An antibody Fv against a Bacteroidota short-chain dehydrogenase

Our target is a short-chain dehydrogenase from Bacteroidota, with this sequence: MTTEQIEKFISPEHISKKPVRISFKTRNNVVGLFLDVADFNDLKAKNFWRVVLESNIEDWKKSQNMSLARIFNGAEFTRLAPFNEK

Here is the starting binder, its heavy chain (HC) and light chain (LC) each numbered sequentially: VH: QVQLVESGGGVVRPGRSLRLSCAASGFTLSDFGMNWVRQAPGKGLEWVAYIGYDGSKKYYRDSVKGRFTISRDDSKNTLYLQMNSLRTEDTAVYYCARDVFEDGDGPGELNPFGVWGLGTTVTVSS VL: DIVMTQSPLSLSVTPGEPASISCRSSQSLLYSNGINFLDWYLQKPGHSPQLLIYLVSIRASGVPDRFSGSGSGTEYTLKISRVEAEDVGVYYCMQSLQFPHTFGQGTKLEIK

Predicted complex (target, then binder):
């Protein structure tokens, strides 16, 4: 997906608030929380996105440790969808 | 606290085996690709091996192919390096290192190393 | 394999003065998406390496803004605007474009 497509999806309701289901060209889908942190604008300019995967969300909420967040290449995304916990 | 702690280093003779462990804490190991990086005494950094987040992809530097095996046990949150047929040139401090970016699907997609372990020393000498 | 060559290999700097470290790759680190895959690490004396800058110019978490990176293609530069005592150690560039990962030889930074 393009930077503009991804930003439009996450900005109003999802960034740092609600997890998103991310579909990829070449790997299994993941569920994760997009972060708006210090390097957000630098990464976004390159179509890269910090995401805390579902298994680490609770630890991140407690500590806000950036080492819990992985960086994803937005060019590899095929679809973003709301995560409804099912 | 996000942490990586290596163990299993020691002094061994050439041709022997060692198994290194890297215990992860403060994060779920199965979300990340993992690497081993080594540093010979007084020398620079050298990448050794990689394993993808799901264990399906493994890569090795040419000098260790067929002798070293990287593996992970996500139920124990632990990374391993099995080192067989050790040589004197394998003498180094061994670090485990965690990827920052997602795993790519194929050869040539790489990551910077965002979290490093404390290191464990392997000495191979007669 | 992509060969990474650092210059200088040793650097002695008066505190408060700038420092500059060059890194050259044997082939372009530019990927088809317009991104150059070059990273910088610092290894302080007696410590593990730490990520300093990634993707040429993005500072890792907790890295002071006196550190900056630039470059493209085959030539890259790390700059420290004002060297402090805590900046002592060995600086490594690394390419993250293709396996095997390859590092420069390292640049030892010392205080005069």
């Amino acid at each position: 997906m393009t930077t503009e497509q991804i930003e439009k999806f996450i900005s109003p309701e999802h960034i740092s608030k609600k997890p998103v289901r991310i579909s990829f060209k070449t790997r299994n889908n993941v569920v994760g929380l997009f972060l708006d942190v210090a390097d957000f604008n630098d990464l976004k300019a390159k179509n890269f996105w910090r995401v805390v995967l579902e298994s680490n969300i609770e630890d991140w909420k407690k500590s806000q440790n950036m080492s819990l967040a992985r960086i994803f290449n937005g060019a590899e995304f095929t679809r973003l969808a709301p995560f409804n916990e099912k | 606290q996000v942490q990586l702690v290596e163990s299993g280093g020691g002094v061994v003779r050439p041709g022997r085996s060692l198994r290194l462990s890297c215990a992860a804490s403060g994060f779920t190991l199965s979300d990340f690709g993992m690497n081993w990086v080594r540093q010979a005494p007084g020398k620079g950094l050298e990448w050794v091996a990689y394993i993808g987040y799901d264990g399906s992809k493994k890569y090795y530097r040419d000098s260790v192919k067929g002798r070293f095996t990287i593996s992970r046990d996500d139920s124990k949150n632990t990374l391993y390096l099995q080192m067989n047929s050790l040589r004197t040139e394998d003498t180094a401090v061994y670090y485990c290192a965690r990827d920052v970016f997602e795993d790519g699907d194929g050869p040539g997609e790489l990551n910077p190393f965002g979290v490093w372990g404390l290191g464990t020393t392997v000495t191979v000498s007669s | 394999d992509i060969v990474m060559t650092q210059s200088p290999l040793s650097l002695s700097v008066t505190p408060g003065e700038p420092a500059s470290i060059s890194c050259r790759s044997s082939q372009s680190l530019l990927y088809s998406n317009g991104i150059n895959f070059l990273d910088w690490y610092l290894q302080k004396p007696g410590h593990s390496p730490q990520l300093l800058i990634y993707l040429v110019s993005i500072r890792a978490s907790g890295v002071p803004d006196r550190f900056s990176g630039s470059g493209s293609g085959t030539e890259y530069t790390l700059k420290i605007s004002r060297v402090e005592a805590e900046d002592v150690g060995v600086y490594y560039c690394m390419q993250s474009l293709q396996f095997p990962h390859t590092f420069g030889q390292g640049t030892k930074l010392e205080i005069k």

All the structures and effects on binding we discuss are computed by a model, and none is measured in a laboratory.

We begin with a candidate that combines HC F32H, HC F101E and LC I58L. It is a poorer predicted binder than the parent sequence, meaning the best design so far. Beforehand, HC F32 rests against target R70, HC F101 against target F48 and I71, and LC I58 against target D42, L43 and K46. Afterwards, the model cannot place the binder reliably, and we cannot single out any one replacement.

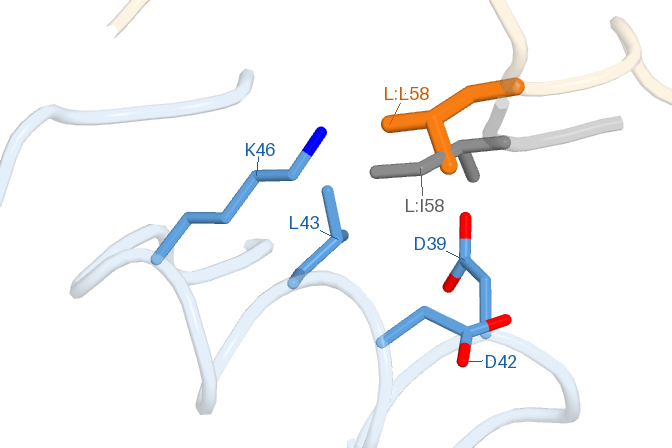
LC I58L is shown with target D39, D42, L43 and K46, with the old side chain gray, the new one orange and target residues blue. Only one of the repeated predictions is pictured each time, with dashes for its possible hydrogen bonds; the text goes by what most predictions agree on, which may be fewer bonds.

Next comes HC V115E, in CDR-H3, which is predicted to be strongly deleterious. The valine only grazes target S67, and the glutamate version has no dependable docking. A charge may be hard to accommodate where a small hydrophobic residue sat, but so faint a contact does not explain the size of the loss.

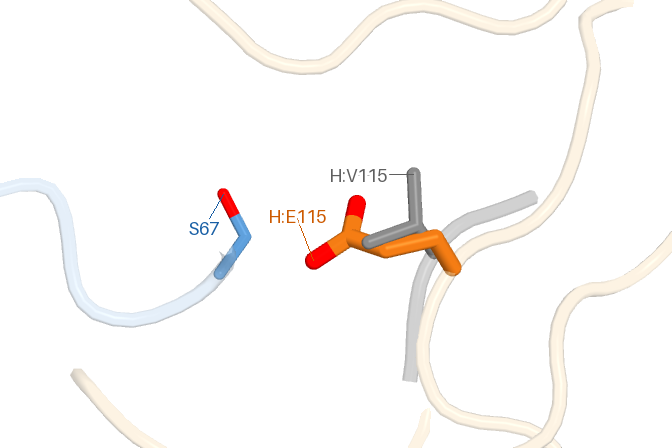
HC V115E is shown with target S67.

In the same loop, HC D103Q is expected to reduce affinity. The aspartate lies just within reach of target R27 and R70, whereas with glutamine the binding geometry is uncertain. Plausibly, a negative charge near two arginines helps even without close contact, and a neutral amide gives that up.

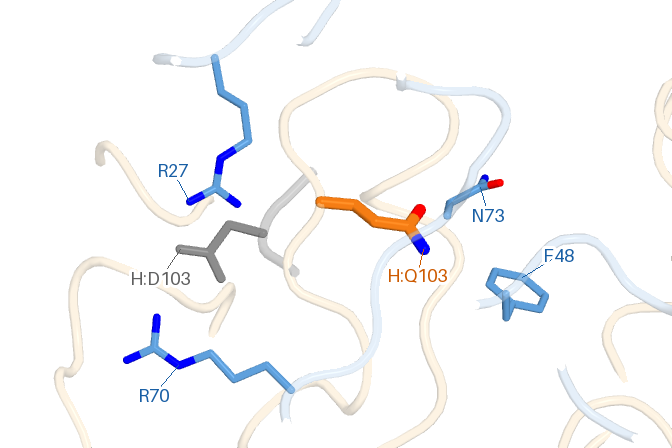
HC D103Q appears with target R27, F48, R70 and N73.

Now take HC E102G, HC D103S and LC I58N together. This is a much poorer predicted binder, with no trustworthy placement on the target. It removes the CDR-H3 glutamate that leans on target F72 and the neighboring acid, and turns a hydrophobic CDR-L2 contact with target L43 polar. Any of these could contribute.

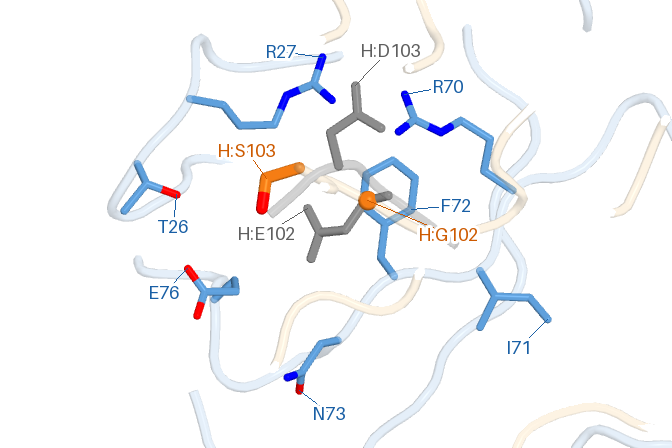
HC E102G and HC D103S are drawn with target residues including R27, R70, I71 and F72.

HC D105Q, also in CDR-H3, is predicted to be deleterious. The aspartate sits against target T26, and with glutamine the model does not settle on a complex. The lost charge might matter, although that contact offers no clear explanation.

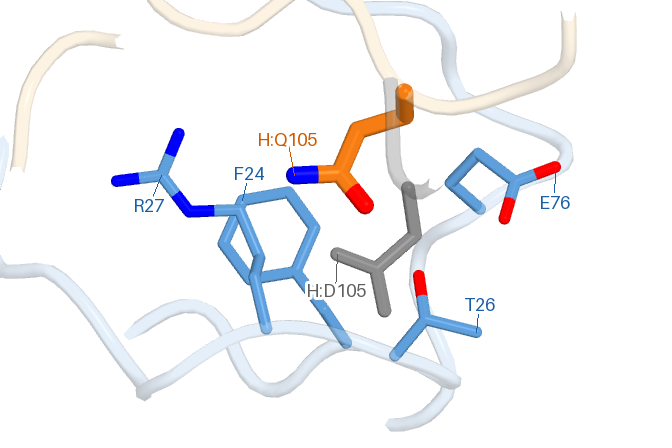
HC D105Q is laid onto the parent sequence's pose, with target F24, T26, R27 and E76.

Combining HC D31N, HC F101M and LC I35E is expected to reduce affinity sharply. In CDR-H1, HC D31 touches target L53 and hydrogen bonds to S55 and N56. In CDR-L1, LC I35 lies against target K46 and F48, sharing that ring with HC F101. Two patches therefore change at once, and without a reliable new structure we cannot apportion the damage.

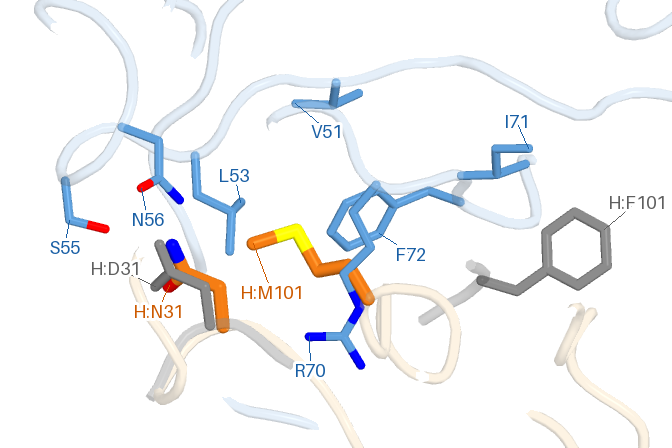
HC F101M and HC D31N are overlaid on the parent sequence's pose, with target residues including L53, S55, N56, R70 and I71.

Moving to CDR-H2, HC Y53D gives a poorer predicted binder. The tyrosine lies against target R27, and an aromatic ring offers a broad surface for an arginine. Aspartate has a complementary charge but lacks that surface, and its own contacts here cannot be modelled with confidence.

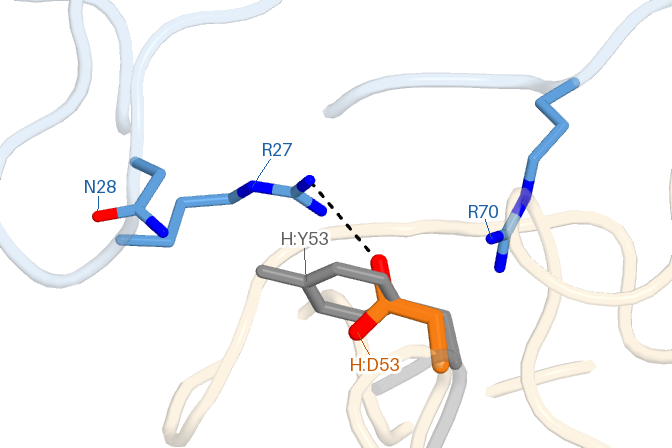
HC Y53D is shown with target R27, N28 and R70.

The trio HC D31H, HC R98K and LC Y54T is predicted to be highly deleterious. All three original side chains make hydrogen bonds: HC D31 to target S55 and N56, HC R98 to the backbone of target S67, and LC Y54 to target D39. Such bonds depend on reach and direction, which each replacement alters, but no credible complex emerges to show which matters.

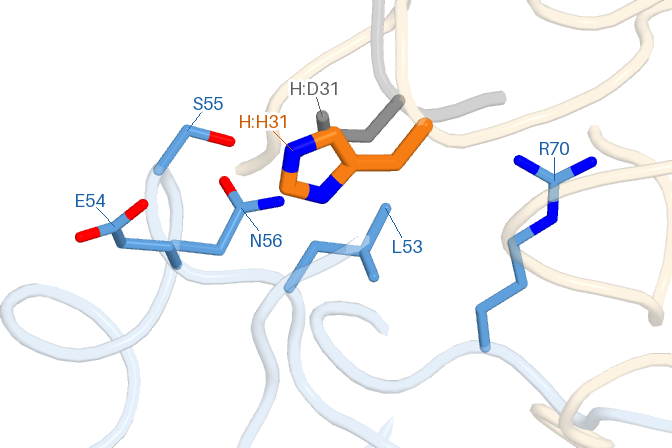
HC D31H is placed on the parent sequence's pose, with target L53, E54, S55, N56 and R70.

Back in CDR-H3, HC F101G is expected to enhance affinity, and it enters the parent sequence. The ring's contacts with target F48 and I71 disappear, while the backbone hydrogen bond to target R70 survives. Meanwhile, HC L110 comes to rest on I71. Glycine is small and flexible, so we may infer that the loop fits better without the bulky ring, even though that ring was touching the target.

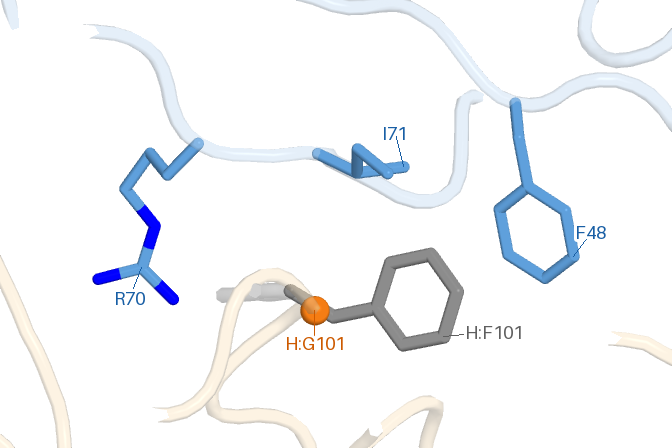
HC F101G appears with target F48, R70 and I71.

Next door, HC E102G is predicted to be beneficial, and we carry it forward too. In the updated parent sequence, the glutamate has a backbone hydrogen bond with target I71 and both touches and hydrogen bonds to N73, but it also sits near the negatively charged target E76. Glycine merely brushes target R70 and I71, and backbone bonds from HC T28 to target N56 and HC G101 to R70 are lost. Relief of charge repulsion, or extra loop freedom, may outweigh those losses.

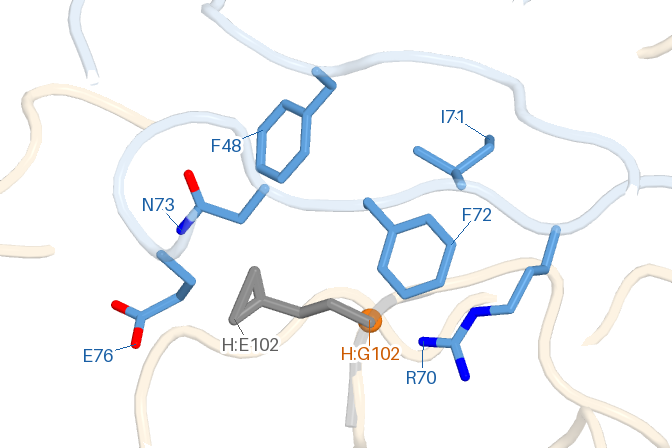
HC E102G is drawn with target F48, R70, I71, F72, N73 and E76.

On this new background we meet HC Y53D again, and it is a far poorer predicted binder. The aspartate trades the ring's contact with target R27 for salt bridges to R27 and R70. However, HC D103 loses the salt bridge it now has with R70. The two acids may be competing for one arginine, so new ion pairs need not be a net gain.

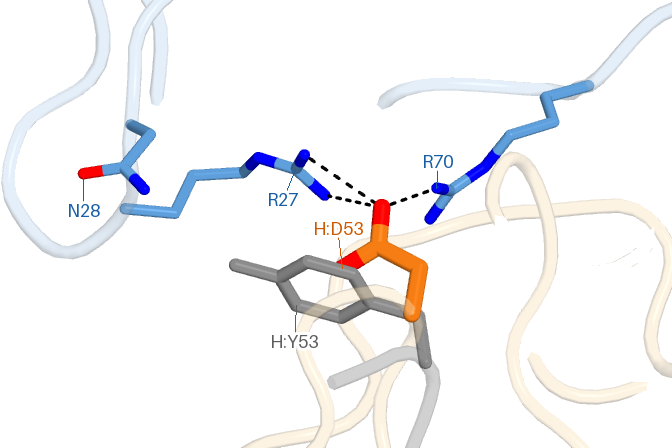
HC Y53D appears beside target R27, N28 and R70.

Another candidate brings together HC V100D, LC Y54L and LC S61V. It is expected to enhance affinity greatly, and all three join the parent sequence. At HC position 100, aspartate keeps the backbone hydrogen bond with target I71 but gives up valine's packing there. In the LC framework, L54 loses the tyrosine's bond to target D39 and only skims L43 and I71. In CDR-L2, LC V61 meets target M66 as serine did, with a hydrophobic side chain that should suit methionine.

Elsewhere, HC Y53 gains a hydrogen bond to the backbone of target N28, and HC G101 recovers its bond to target R70. This suggests that the interface settles differently, though no single replacement can take the credit.

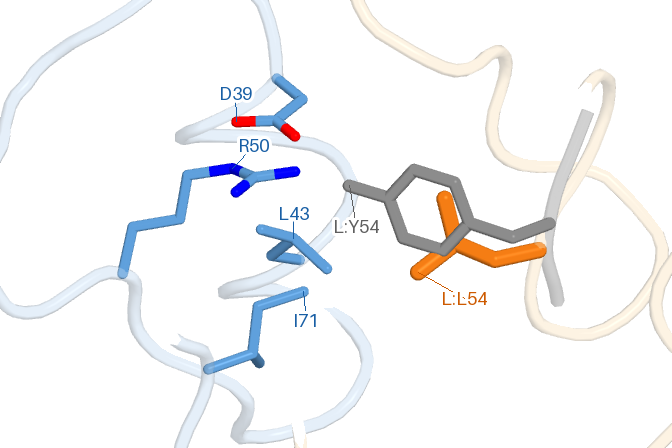
LC Y54L is shown with target D39, L43, R50 and I71.

With HC Y53M, affinity is expected to be reduced. Tyrosine now both rests on target R27 and bonds to the N28 backbone, while methionine makes only glancing contact with target R27, L53 and R70. HC T28 also loses a hydrogen bond to target S55. A flexible hydrophobic chain apparently cannot stand in for a ring with a hydroxyl.

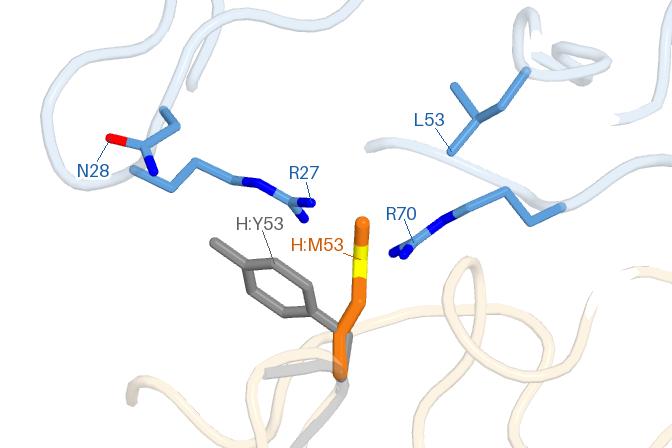
HC Y53M is drawn with target R27, N28, L53 and R70.

At the same site, HC Y53I is predicted to be severely deleterious. Isoleucine scarcely reaches target R27 and R70, the bond to target N28 is gone, and HC T28 again loses its bond to target S55. Hydrophobicity alone seems insufficient, and a short, branched side chain may mimic tyrosine even less well than methionine does.

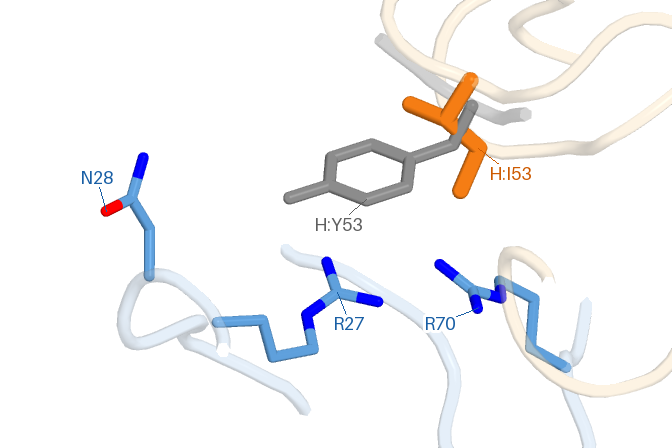
HC Y53I is shown with target R27, N28 and R70.

Over in CDR-L1, LC I35D is predicted to be neutral, so the parent sequence keeps isoleucine. Aspartate still lies against target K46 and adds a salt bridge to it, but the contact with target F48 goes, as does that between LC L55 and K46. The electrostatic gain and the packing losses appear to cancel.

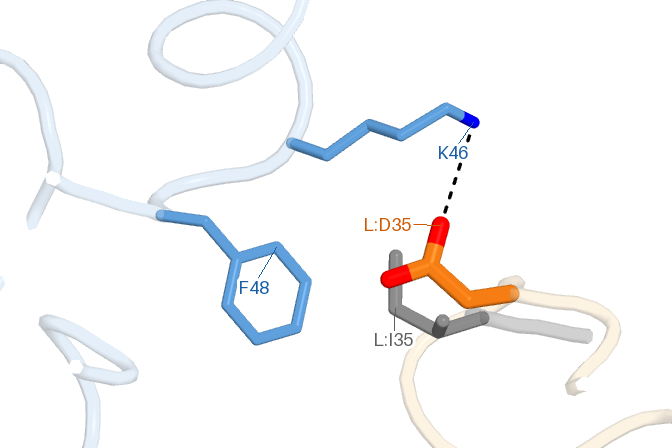
LC I35D appears with target K46 and F48.

HC D105E is expected to leave affinity essentially unchanged, and it is not kept. Either acid makes only marginal contact with target T26, and HC Y53 picks up some packing against target N28. With the charge preserved, this peripheral position seems to tolerate extra length.

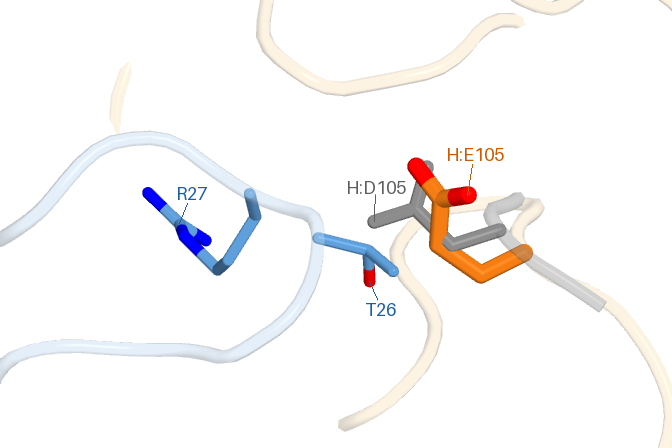
HC D105E is drawn with target T26 and R27.

Consider now HC Y53S, HC D103A and LC I35S, which make a much poorer predicted binder. All three smaller side chains nearly lose touch with the target. We give up the tyrosine's contacts with target R27 and N28, the aspartate's salt bridges to target R27 and R70, and the isoleucine's packing against target K46 and F48. New hydrogen bonds from HC R98 and HC G102 evidently do not compensate, though we cannot divide the loss among the replacements.

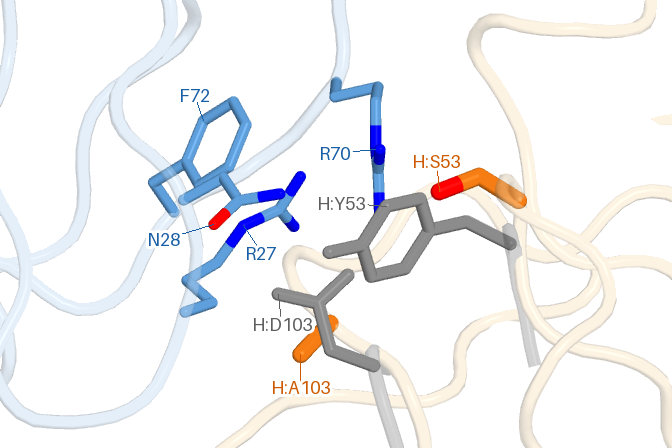
HC D103A and HC Y53S are shown with target R27, N28, R70 and F72.

At the base of CDR-H3, HC R98N is predicted to be deleterious. Asparagine preserves the hydrogen bond to the backbone of target S67, but its surroundings shift. HC V2 exchanges target S67 for N65, HC F27 meets target L68, and HC T28 trades hydrogen bonds to target S55 and N56 for one to the S55 backbone. The long arginine may help hold these neighbors in place.

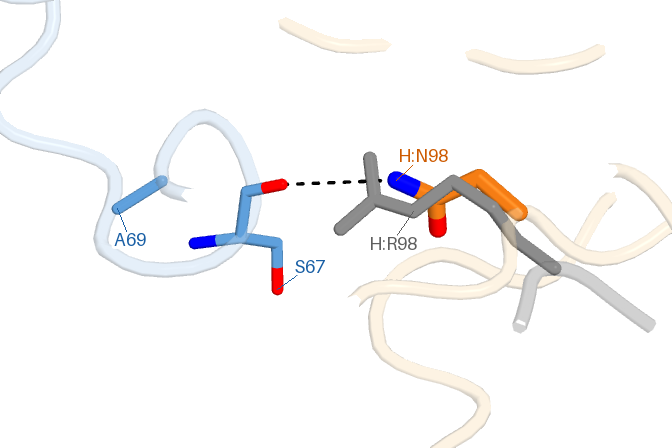
HC R98N appears with target S67 and A69.

The best design overall carries HC V100D, HC F101G, HC E102G, LC Y54L and LC S61V. It is a far better predicted binder than the start, with a confidently modelled interface, and it reads: VH: QVQLVESGGGVVRPGRSLRLSCAASGFTLSDFGMNWVRQAPGKGLEWVAYIGYDGSKKYYRDSVKGRFTISRDDSKNTLYLQMNSLRTEDTAVYYCARDDGGDGDGPGELNPFGVWGLGTTVTVSS VL: DIVMTQSPLSLSVTPGEPASISCRSSQSLLYSNGINFLDWYLQKPGHSPQLLILLVSIRAVGVPDRFSGSGSGTEYTLKISRVEAEDVGVYYCMQSLQFPHTFGQGTKLEIK

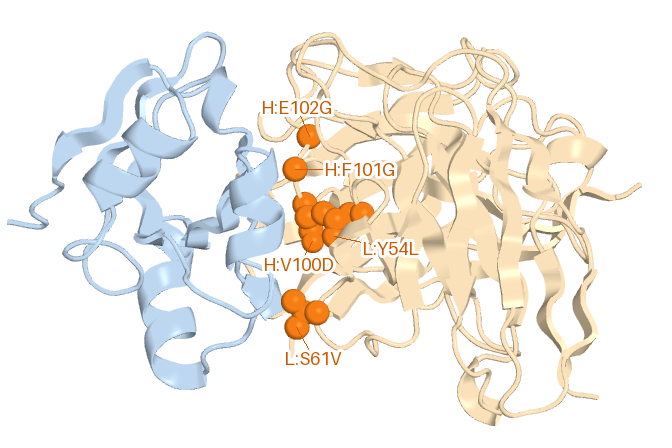
The whole final complex shows the target in pale blue and the binder in pale orange, with side chains that differ from the start as orange spheres.

So what does this target want? Around target R27, N28 and R70, the predictions favor tyrosine at HC 53 and aspartate at HC 103, supplying a ring, a hydrogen bond and a negative charge. They favor glycines at HC 101 and 102, with the backbone of HC 100 and 101 bonding to target I71 and R70, and the hydrophobic HC L110 covering target F48 and I71. They also prefer arginine at HC 98, beside target S67.

The best model retains polar HC T28 and HC D31 facing target S55 and N56, and hydrophobic LC I35, L55 and I58 around target K46, although aspartate is tolerated at LC 35. HC D100, LC L54 and LC V61 are supported only as a set. For predicted affinity, avoid replacing HC Y53, even with an acid that forms salt bridges, and avoid restoring the larger side chains at HC 101 and 102, swapping the acids at HC 103 or 105 for glutamine, or putting glutamate at HC 115.